# Side-chain swaps in an antibody Fv against ribosomal protein bS18

The starting design is an antibody Fv modelled against bS18, a small ribosomal subunit protein from an unclassified Candidatus Peregrinibacteria bacterium. All structures and binding changes here are computed, not measured.

Target: MTAGRSLKPCIFCIEKINYVDYKNLGVLRFFISRYGKIIPRYYTGVCLRHQKRVTRAIKRAREMAILPFVR

Starting design: VH: QVQLVQSGAEVKKPGSSVKVSCKASGYNITYYATHWVRQAPGQGLEWIGWIYPYPGRIEYNEKFKGKATITADESTNTAYMELSSLRSEDTAVYYCARGRLEGGADYWGQGTLVTVSS VL: DIQMTQSPSTLSASVGDRVTITCRSSQSLDPDVANNDLEWYQQKPGKAPKLLIYKASTLQSGVPARFSGSGSGTEFTLTISSLQPDDFATYYCFQNLYLPLTFGQGTKVEVK

The predicted pose of the binder on its target:
């Protein structure tokens, strides 16, 4: 069990954010570790649907050279 | 109705510490960032740090590491900032503010004046 | 650290004037035009700051339409299309992307 975050509503669902933009680094930064790895769902507490969208957005940002790959 | 209410003004001696509270109402602090910002007399705004319980971040401006300690009590819906080893240059108004995932500090506390004098 | 430099530091203006304040960052905030994490705040003496603009150009709810923001990368502007008496205040830009988050030094808009 994560430190209580897995028991909370998904922050994207709370804010009714349906689209996760790969250019929105201000949001994506919260889902990348200090080592540049995508943070697993059980630490983020984000629902499965939004975790998939966040992961896709981060990977696309790396492919477009907007975000670095793993540090 | 979203509101942040800070603890009252403090007068402190050098070397002491102070803990400023920021009580939120109308929303749950778990899902928003709480910024801490200071403004020395006659000066501009300076970011101290934030706590963002979801997604689990506590970040400090390096200038304030070791000076400021930011915490939150989700059960009382209250954020805190403690300033240690106070010096006269720590005299300022300290603000808390609610931050959103997509940006913008849309609600601010009224500010807490901390005066450090011998 | 990203330094945010505002110009001018002080601006004298009359009601009805078009006012433009510039904020320049020492590093690009976003190489693409979309999703710039640059915010504008208004502050009156003895009061907490008030959010005007976020994401460089998005008007905060309840803020009058005479305020607008533009820019990307390293240069951003806040424009007041027709200055009102309520608009005499100090304005700050704030970059909300790279740690530590940083304010500009402020621009005081005062009555001429």
């Amino acid at each position: 069990m994560t430190a209580g975050r897995s028991l909370k509503p998904c922050i994207f669902c709370i804010e009714k954010i349906n689209y996760v933009d790969y250019k929105n680094l201000g949001v994506l930064r919260f889902f990348i570790s200090r080592y540049g790895k995508i943070i697993p769902r059980y630490y983020t507490g984000v629902c499965l649907r939004h975790q998939k969208r966040v992961t896709r957005a981060i990977k696309r940002a790396r492919e477009m050279a907007i975000l670095p790959f793993v540090r | 109705q979203v509101q942040l209410v800070q603890s009252g003004a403090e007068v402190k001696k050098p070397g002491s510490s102070v803990k400023v509270s920021c009580k939120a109402s109308g929303y749950n602090i778990t899902y928003y960032a709480t910024h801490w910002v200071r403004q020395a007399p006659g000066q501009g705004l300076e970011w101290i740090g934030w706590i963002y319980p979801y997604p689990g971040r506590i970040e400090y401006n390096e200038k304030f590491k070791g000076k400021a300690t930011i915490t939150a009590d989700e059960s009382t819906n209250t954020a805190y900032m403690e300033l240690s080893s106070l010096r006269s240059e720590d005299t300022a108004v300290y603000y808390c503010a609610r931050g959103r995932l997509e940006g913008g500090a849309d609600y601010w506390g009224q500010g807490t004046l901390v005066t450090v004098s011998s | 650290d990203i330094q945010m430099t505002q110009s001018p530091s002080t601006l004298s203006a009359s009601v009805g004037d078009r006012v433009t304040i510039t904020c320049r960052s020492s590093q690009s905030l976003d190489p693409d035009v979309a999703n710039n994490d640059l915010e504008w705040y208004q502050q009156k003496p003895g009061k907490a700051p008030k959010l005007l603009i976020y994401k460089a150009s998005t008007l905060q709810s309840g803020v009058p339409a005479r305020f607008s923001g533009s820019g990307s990368g390293t240069e951003f502007t806040l424009t007041i299309s027709s200055l009102q008496p309520d608009d005499f205040a100090t304005y700050y830009c704030f970059q909300n992307l790279y740690l530590p988050l940083t304010f500009g030094q402020g621009t005081k808009v005062e009555v001429k």

Numbering is sequential along each chain. Binder residues are marked VH or VL, and unmarked residues belong to the target.

VH Leu101 rests on a hydrophobic patch of Ile11, Phe12, Val27 and Phe30, while VH Trp50 and VH Tyr52 also flank Phe30. VH Tyr31 and VH Tyr54 lie along the loop around Lys8, which forms a salt bridge with VH Glu74. VL covers Asp21, Lys23, Asn24, Leu25 and Arg29.

## VH p.Tyr31Phe + VH p.Pro55Arg

VH Tyr31 in CDR-H1 touches Lys8, Pro9 and Ile14, and VH Pro55 in CDR-H2 touches Phe30. True or false: this mutant is predicted to outperform the starting design.

Prediction: False, it falls far behind. No reliable pose emerges. Losing a hydroxyl or replacing a compact ring with a long, charged chain could be responsible. The starting design stays.

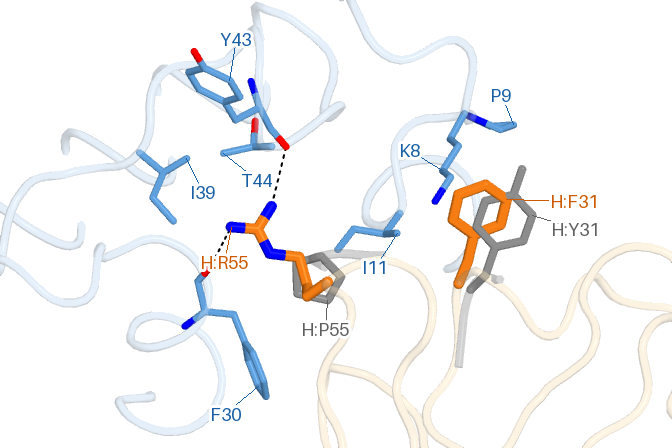
VH p.Tyr31Phe + VH p.Pro55Arg near Lys8, Pro9 and Phe30, with old side chains gray, new ones orange and target residues blue. Only one of the repeated predictions is pictured each time, with dashes for its possible hydrogen bonds; a bond that most other predictions lack is treated as absent in the text.

## VL p.Asp32Gly + VL p.Asn35Ile

In CDR-L1, VL Asp32 touches Lys23, while VL Asn35 hydrogen-bonds to Asp21 and lies against Lys23 and Asn24. Is predicted binding increased, decreased or unchanged?

Prediction: Increased. VL Gly32 has no lasting contact, but VL Ile35 still meets Lys23 and Asn24 and adds a backbone-to-backbone hydrogen bond with Lys23. VL Ala34 now reaches Leu25, suggesting a better-seated loop. Both swaps carry forward.

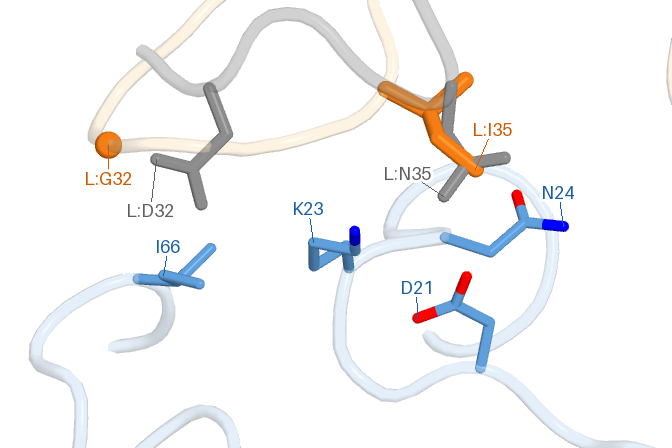
VL p.Asp32Gly + VL p.Asn35Ile beside Asp21, Lys23 and Asn24.

## VH p.Glu102Trp + VL p.Pro31Met

VH Glu102 in CDR-H3 touches Ile17, and VL Pro31 in CDR-L1 touches Leu25. Compared with the best design so far, does predicted binding improve?

Prediction: No, it declines sharply. The mutant cannot be placed with confidence. Tryptophan may crowd the site, or removing proline may loosen CDR-L1. Neither swap is kept.

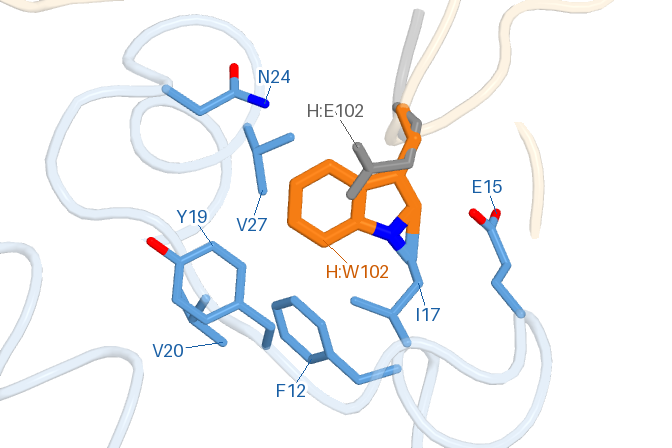
VH p.Glu102Trp near Glu15, Ile17 and Asn24.

## VH p.Tyr31Asp + VL p.Asn96Thr

VH Tyr31 covers Pro9 and Ile14, and VL Asn96 in CDR-L3 hydrogen-bonds to Arg29 through backbone and side chain. Is modelled binding better after these swaps, or not?

Prediction: Not better, and much worse. The pose is uncertain. Aspartate plausibly suits the nonpolar surface poorly, and threonine lacks the amide that holds Arg29. Both are dropped.

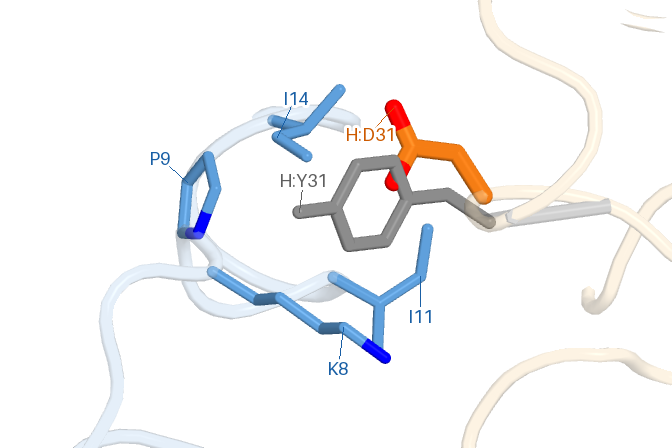
VH p.Tyr31Asp, laid onto the earlier design's pose, near Lys8, Pro9 and Ile14.

## VL p.Thr58Asn + VL p.Leu99Glu

Neither VL Thr58 in CDR-L2 nor VL Leu99 in CDR-L3 touches the target consistently. What is the expected outcome relative to the best design so far?

Prediction: Likely improved. The new residues make no stable contact either. Elsewhere, VH Trp50 meets Arg29 and VH Pro55 meets Thr44, while VH Tyr54 loses its hydrogen bond to the Gly45 backbone. The contacts do not clearly explain the gain, though added negative charge may suit this basic target. Both swaps carry forward.

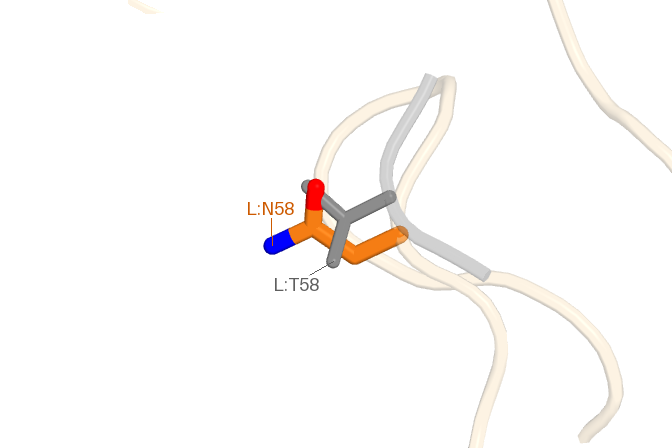
VL p.Thr58Asn, with no target residue close enough to draw.

## VL p.Asp37Gln + VL p.Asn96Gln

VL Asp37 in CDR-L1 hydrogen-bonds to the Gly26 backbone, and VL Asn96 to Arg29. Does this mutant gain or lose predicted affinity?

Prediction: It loses affinity. VL Gln96 preserves the Arg29 bonds. VL Gln37 still touches Gly26 but bonds to Asn24 instead, and VL Lys55 loses its own bond to Asn24. The shorter aspartate may fit this polar network better. Neither swap stays.

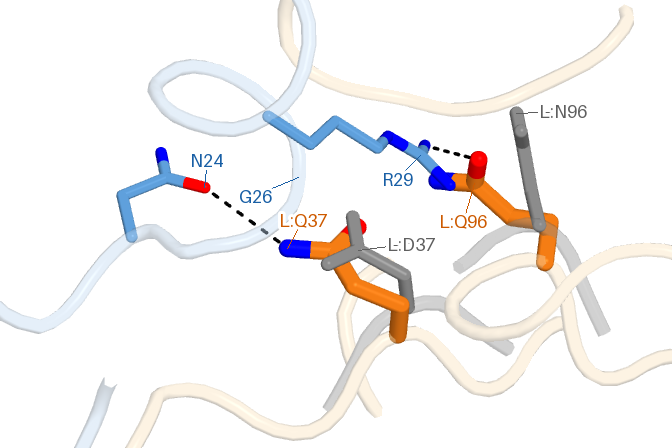
VL p.Asp37Gln + VL p.Asn96Gln beside Asn24, Gly26 and Arg29.

## VH p.Tyr32Phe + VH p.Leu101Ser

VH Tyr32 in CDR-H1 hydrogen-bonds to Glu15, and VH Leu101 in CDR-H3 covers the hydrophobic patch. True or false: this mutant is predicted to outperform the best design so far.

Prediction: False, it underperforms by a wide margin. No dependable pose is found. Phenylalanine lacks the hydroxyl for Glu15, and small, polar serine probably leaves the patch uncovered. Both are discarded.

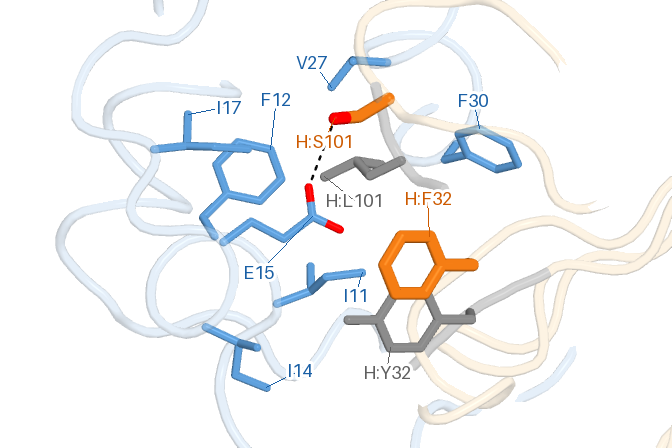
VH p.Tyr32Phe + VH p.Leu101Ser near Ile11, Phe12, Glu15 and Phe30.

## VH p.Leu101Met + VL p.Asp37Thr

VH Leu101 touches Ile11, Phe12, Val27 and Phe30, and VL Asp37 bonds to the Gly26 backbone. Is predicted binding increased, decreased or unchanged?

Prediction: Decreased. VH Met101 gains Ile17, the target's Phe31 and a backbone hydrogen bond to Glu15, but gives up Phe12. VL Thr37 only grazes Gly26, and the bond from VL Lys55 to Asn24 again disappears. These losses may outweigh methionine's wider reach. Neither swap is kept.

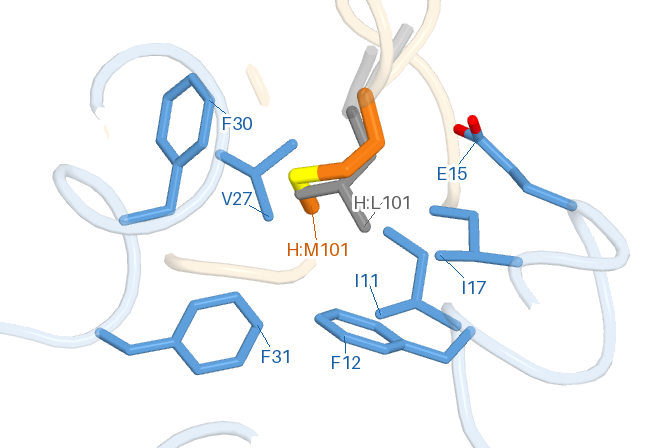
VH p.Leu101Met among Ile11, Phe12, Ile17, Val27 and Phe30.

## VH p.Tyr32Leu + VL p.Leu97Thr

VH Tyr32 bonds to Glu15. VL Leu97 in CDR-L3 rests on Leu25, and its backbone bonds to Arg29. Does predicted binding improve on the best design so far?

Prediction: No, it declines steeply. The model settles on no convincing pose. Leucine cannot hydrogen-bond to Glu15 through its side chain, and threonine likely offers Leu25 less nonpolar surface. Both are dropped.

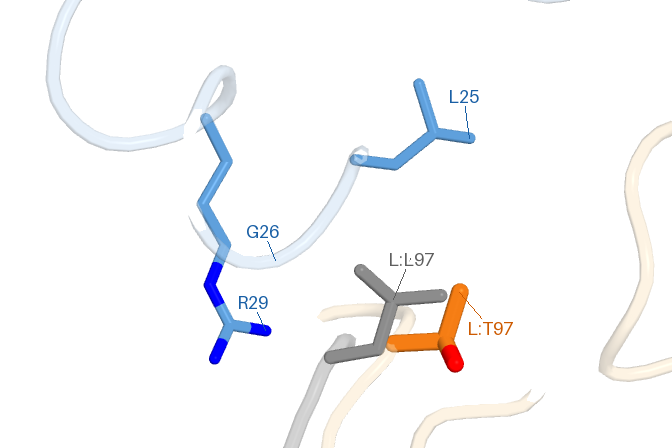
VL p.Leu97Thr near Leu25, Gly26 and Arg29.

## VH p.Leu101Tyr + VL p.Leu97Asn

VH Leu101 sits on the patch around Phe12, and VL Leu97 meets Leu25 and Arg29. Is modelled binding better after these swaps, or not?

Prediction: Not better, and far worse. The placement is unreliable. Tyrosine may be too bulky for the patch, and asparagine too polar for Leu25. Both leucines stay.

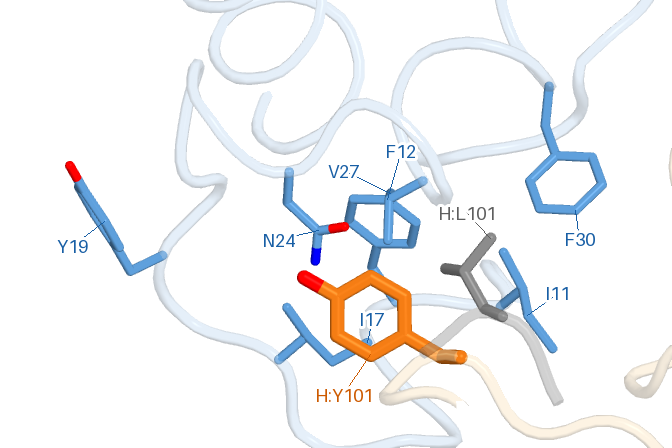
VH p.Leu101Tyr near Ile11, Phe12, Val27 and Phe30.

## VH p.Pro55Tyr + VH p.Glu102Leu

VH Pro55 touches the target's Phe30, Phe31 and Thr44. VH Glu102 touches Ile17 and hydrogen-bonds to Asn24. What is the expected outcome relative to the best design so far?

Prediction: Likely much impaired. No trustworthy pose results. Replacing proline may reshape CDR-H2, and leucine forfeits the polar link to Asn24. Neither swap carries forward.

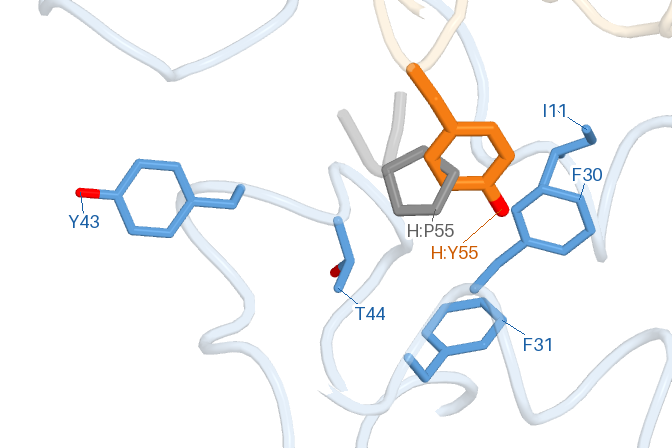
VH p.Pro55Tyr near the target's Phe30, Phe31 and Thr44.

## VH p.Ala33Arg + VH p.Tyr52Trp

VH Ala33 in CDR-H1 has no regular target contact, and VH Tyr52 in CDR-H2 leans on Phe30. Does this mutant gain or lose predicted affinity?

Prediction: It gains affinity. VH Arg33 and VH Trp52 both press on Phe30, although the arginine sits near the like-charged Arg29. VH Arg100 gains a salt bridge with Glu15, and VH Tyr54 bonds to the Ala3 backbone. Fuller burial of Phe30 may help, even though VH Pro55 leaves it and VH Trp50 and VH Arg57 release Arg29. Both swaps carry forward.

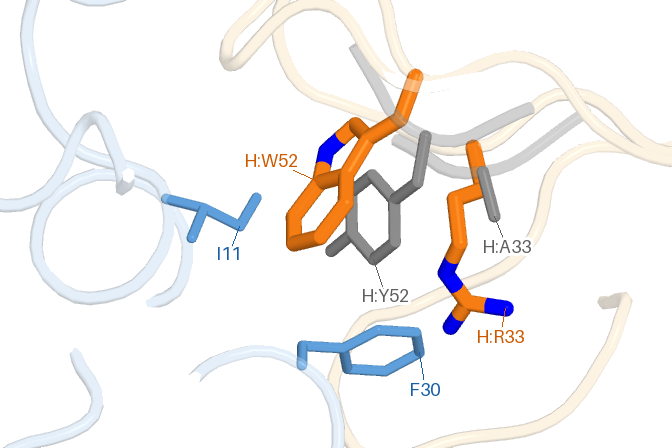
VH p.Ala33Arg + VH p.Tyr52Trp beside Ile11 and Phe30.

## VH p.Pro55Phe + VL p.Ile35Lys

VH Pro55 now touches Thr44. VL Ile35 lies against Lys23 and Asn24, bonding backbone to backbone with Lys23. True or false: this mutant is predicted to outperform the best design so far.

Prediction: False, it underperforms. VH Phe55 trades Thr44 for the target's Phe30 and Phe31. VL Lys35 keeps its neighbors but loses the backbone bond, and VH Tyr32 loses its bond to Glu15. These missing bonds may explain the decline. Both swaps are dropped.

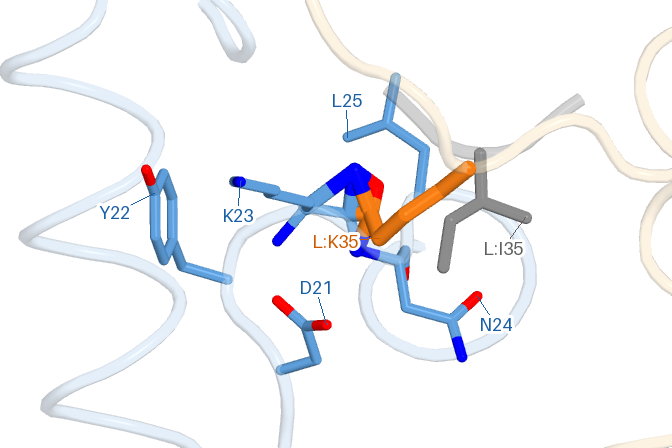
VL p.Ile35Lys near Asp21, Lys23 and Asn24.

## VH p.Tyr54Arg + VL p.Leu97Gly

VH Tyr54 in CDR-H2 spans Ala3, Ser6, Lys8 and Gly45, bonding to the Ala3 backbone. VL Leu97 meets Leu25 and Arg29. Is predicted binding increased, decreased or unchanged?

Prediction: Decreased. VH Arg54 bonds to the Pro9 backbone but brings positive charge near Lys8, which loses its salt bridge with VH Glu74. VL Gly97 keeps the backbone bond to Arg29 but leaves Leu25. Repulsion and lost packing may both contribute. Neither swap stays.

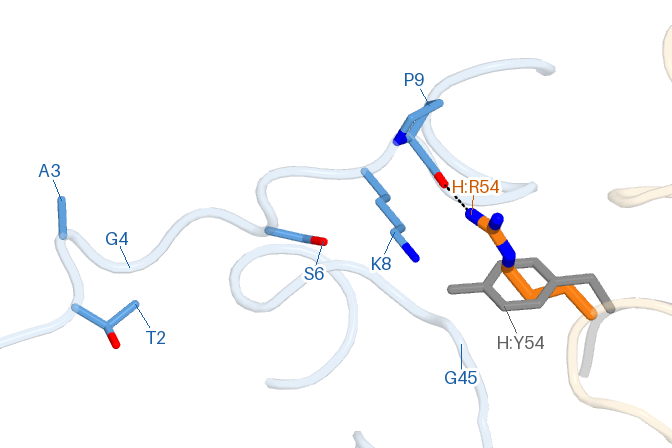
VH p.Tyr54Arg near Ala3, Lys8, Pro9 and Gly45.

## VH p.Tyr32Gln + VH p.Leu101Tyr

VH Tyr32 touches Ile11 and bonds to Glu15, while VH Leu101 covers the hydrophobic patch. Does predicted binding improve on the best design so far?

Prediction: No, it declines greatly. The pose is unresolved. Glutamine may not replace the ring's reach and packing, and tyrosine may again overfill the patch. Both are discarded.

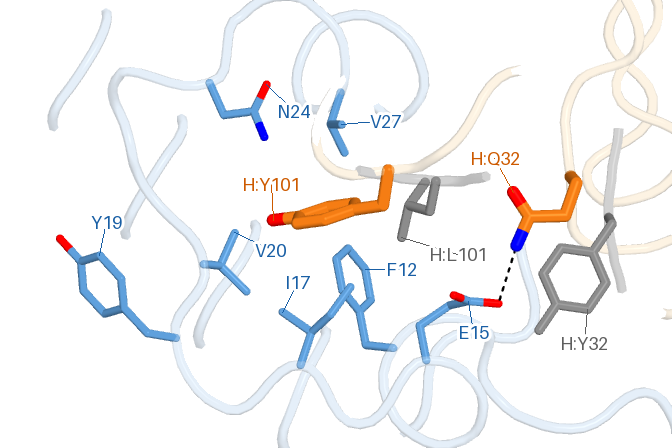
VH p.Tyr32Gln + VH p.Leu101Tyr near Phe12, Glu15 and Val27.

## VH p.Glu102Leu + VL p.Ile35Asp

VH Glu102 touches Ile17 and Val27 and bonds to Asn24. VL Ile35 meets Lys23 and Asn24. Is modelled binding better after these swaps, or not?

Prediction: Not better; it is worse. VH Leu102 retains only Ile17. VL Asp35 keeps the Lys23 backbone bond but leaves Asn24 and sits near the like-charged Asp21. Losing Asn24 and adding repulsion probably both hurt. Neither swap is kept.

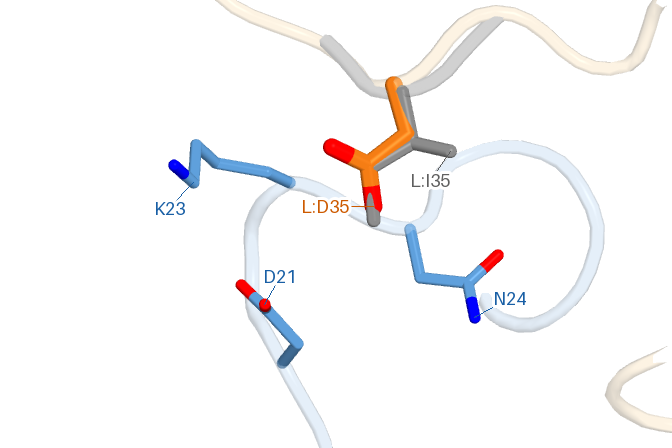
VL p.Ile35Asp beside Asp21, Lys23 and Asn24.

## The overall best design

The best design combines VH p.Ala33Arg + VH p.Tyr52Trp + VL p.Asp32Gly + VL p.Asn35Ile + VL p.Thr58Asn + VL p.Leu99Glu. It is predicted to bind far better than the start, with moderate confidence in the interface. In this complex, VL Glu99 forms a salt bridge with Arg29.

Final design: VH: QVQLVQSGAEVKKPGSSVKVSCKASGYNITYYRTHWVRQAPGQGLEWIGWIWPYPGRIEYNEKFKGKATITADESTNTAYMELSSLRSEDTAVYYCARGRLEGGADYWGQGTLVTVSS VL: DIQMTQSPSTLSASVGDRVTITCRSSQSLDPGVAINDLEWYQQKPGKAPKLLIYKASNLQSGVPARFSGSGSGTEFTLTISSLQPDDFATYYCFQNLYEPLTFGQGTKVEVK

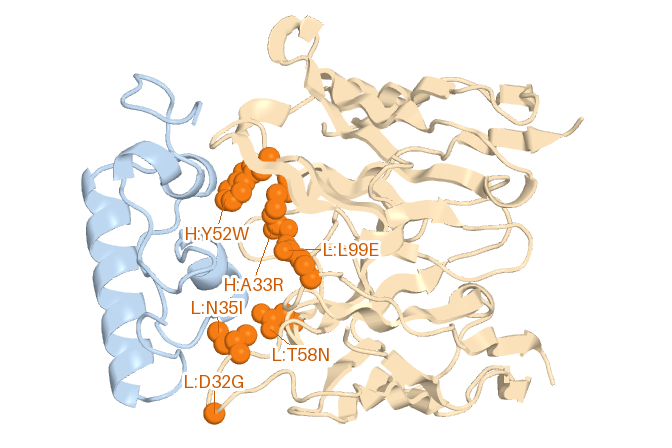
The final complex, with the target pale blue, the binder pale orange and side chains that differ from the start as orange spheres.

## What this target wants

Because swaps come in pairs, each positional preference is an inference. The predictions favor a medium-sized, branched hydrophobe, VH Leu101, on Ile11, Phe12, Val27 and Phe30, with VH Trp50, VH Trp52 and VH Arg33 enclosing Phe30. They also favor tyrosines at VH 31 and VH 54 along the Lys8 loop, and nonpolar VL Ile35 and VL Leu97 against Lys23 to Leu25.

Polar partners surround this core: VH Tyr32 and VH Arg100 for Glu15, VH Glu74 for Lys8, VH Glu102 for Asn24, VL Asp37 for the Gly26 backbone, and VL Asn96 and VL Glu99 for Arg29.

The predictions disfavor small polar or aromatic residues at VH 101, long or bulky replacements for VH Pro55, nonpolar residues at VH 102, positive charge at VH 54 and either charge at VL 35.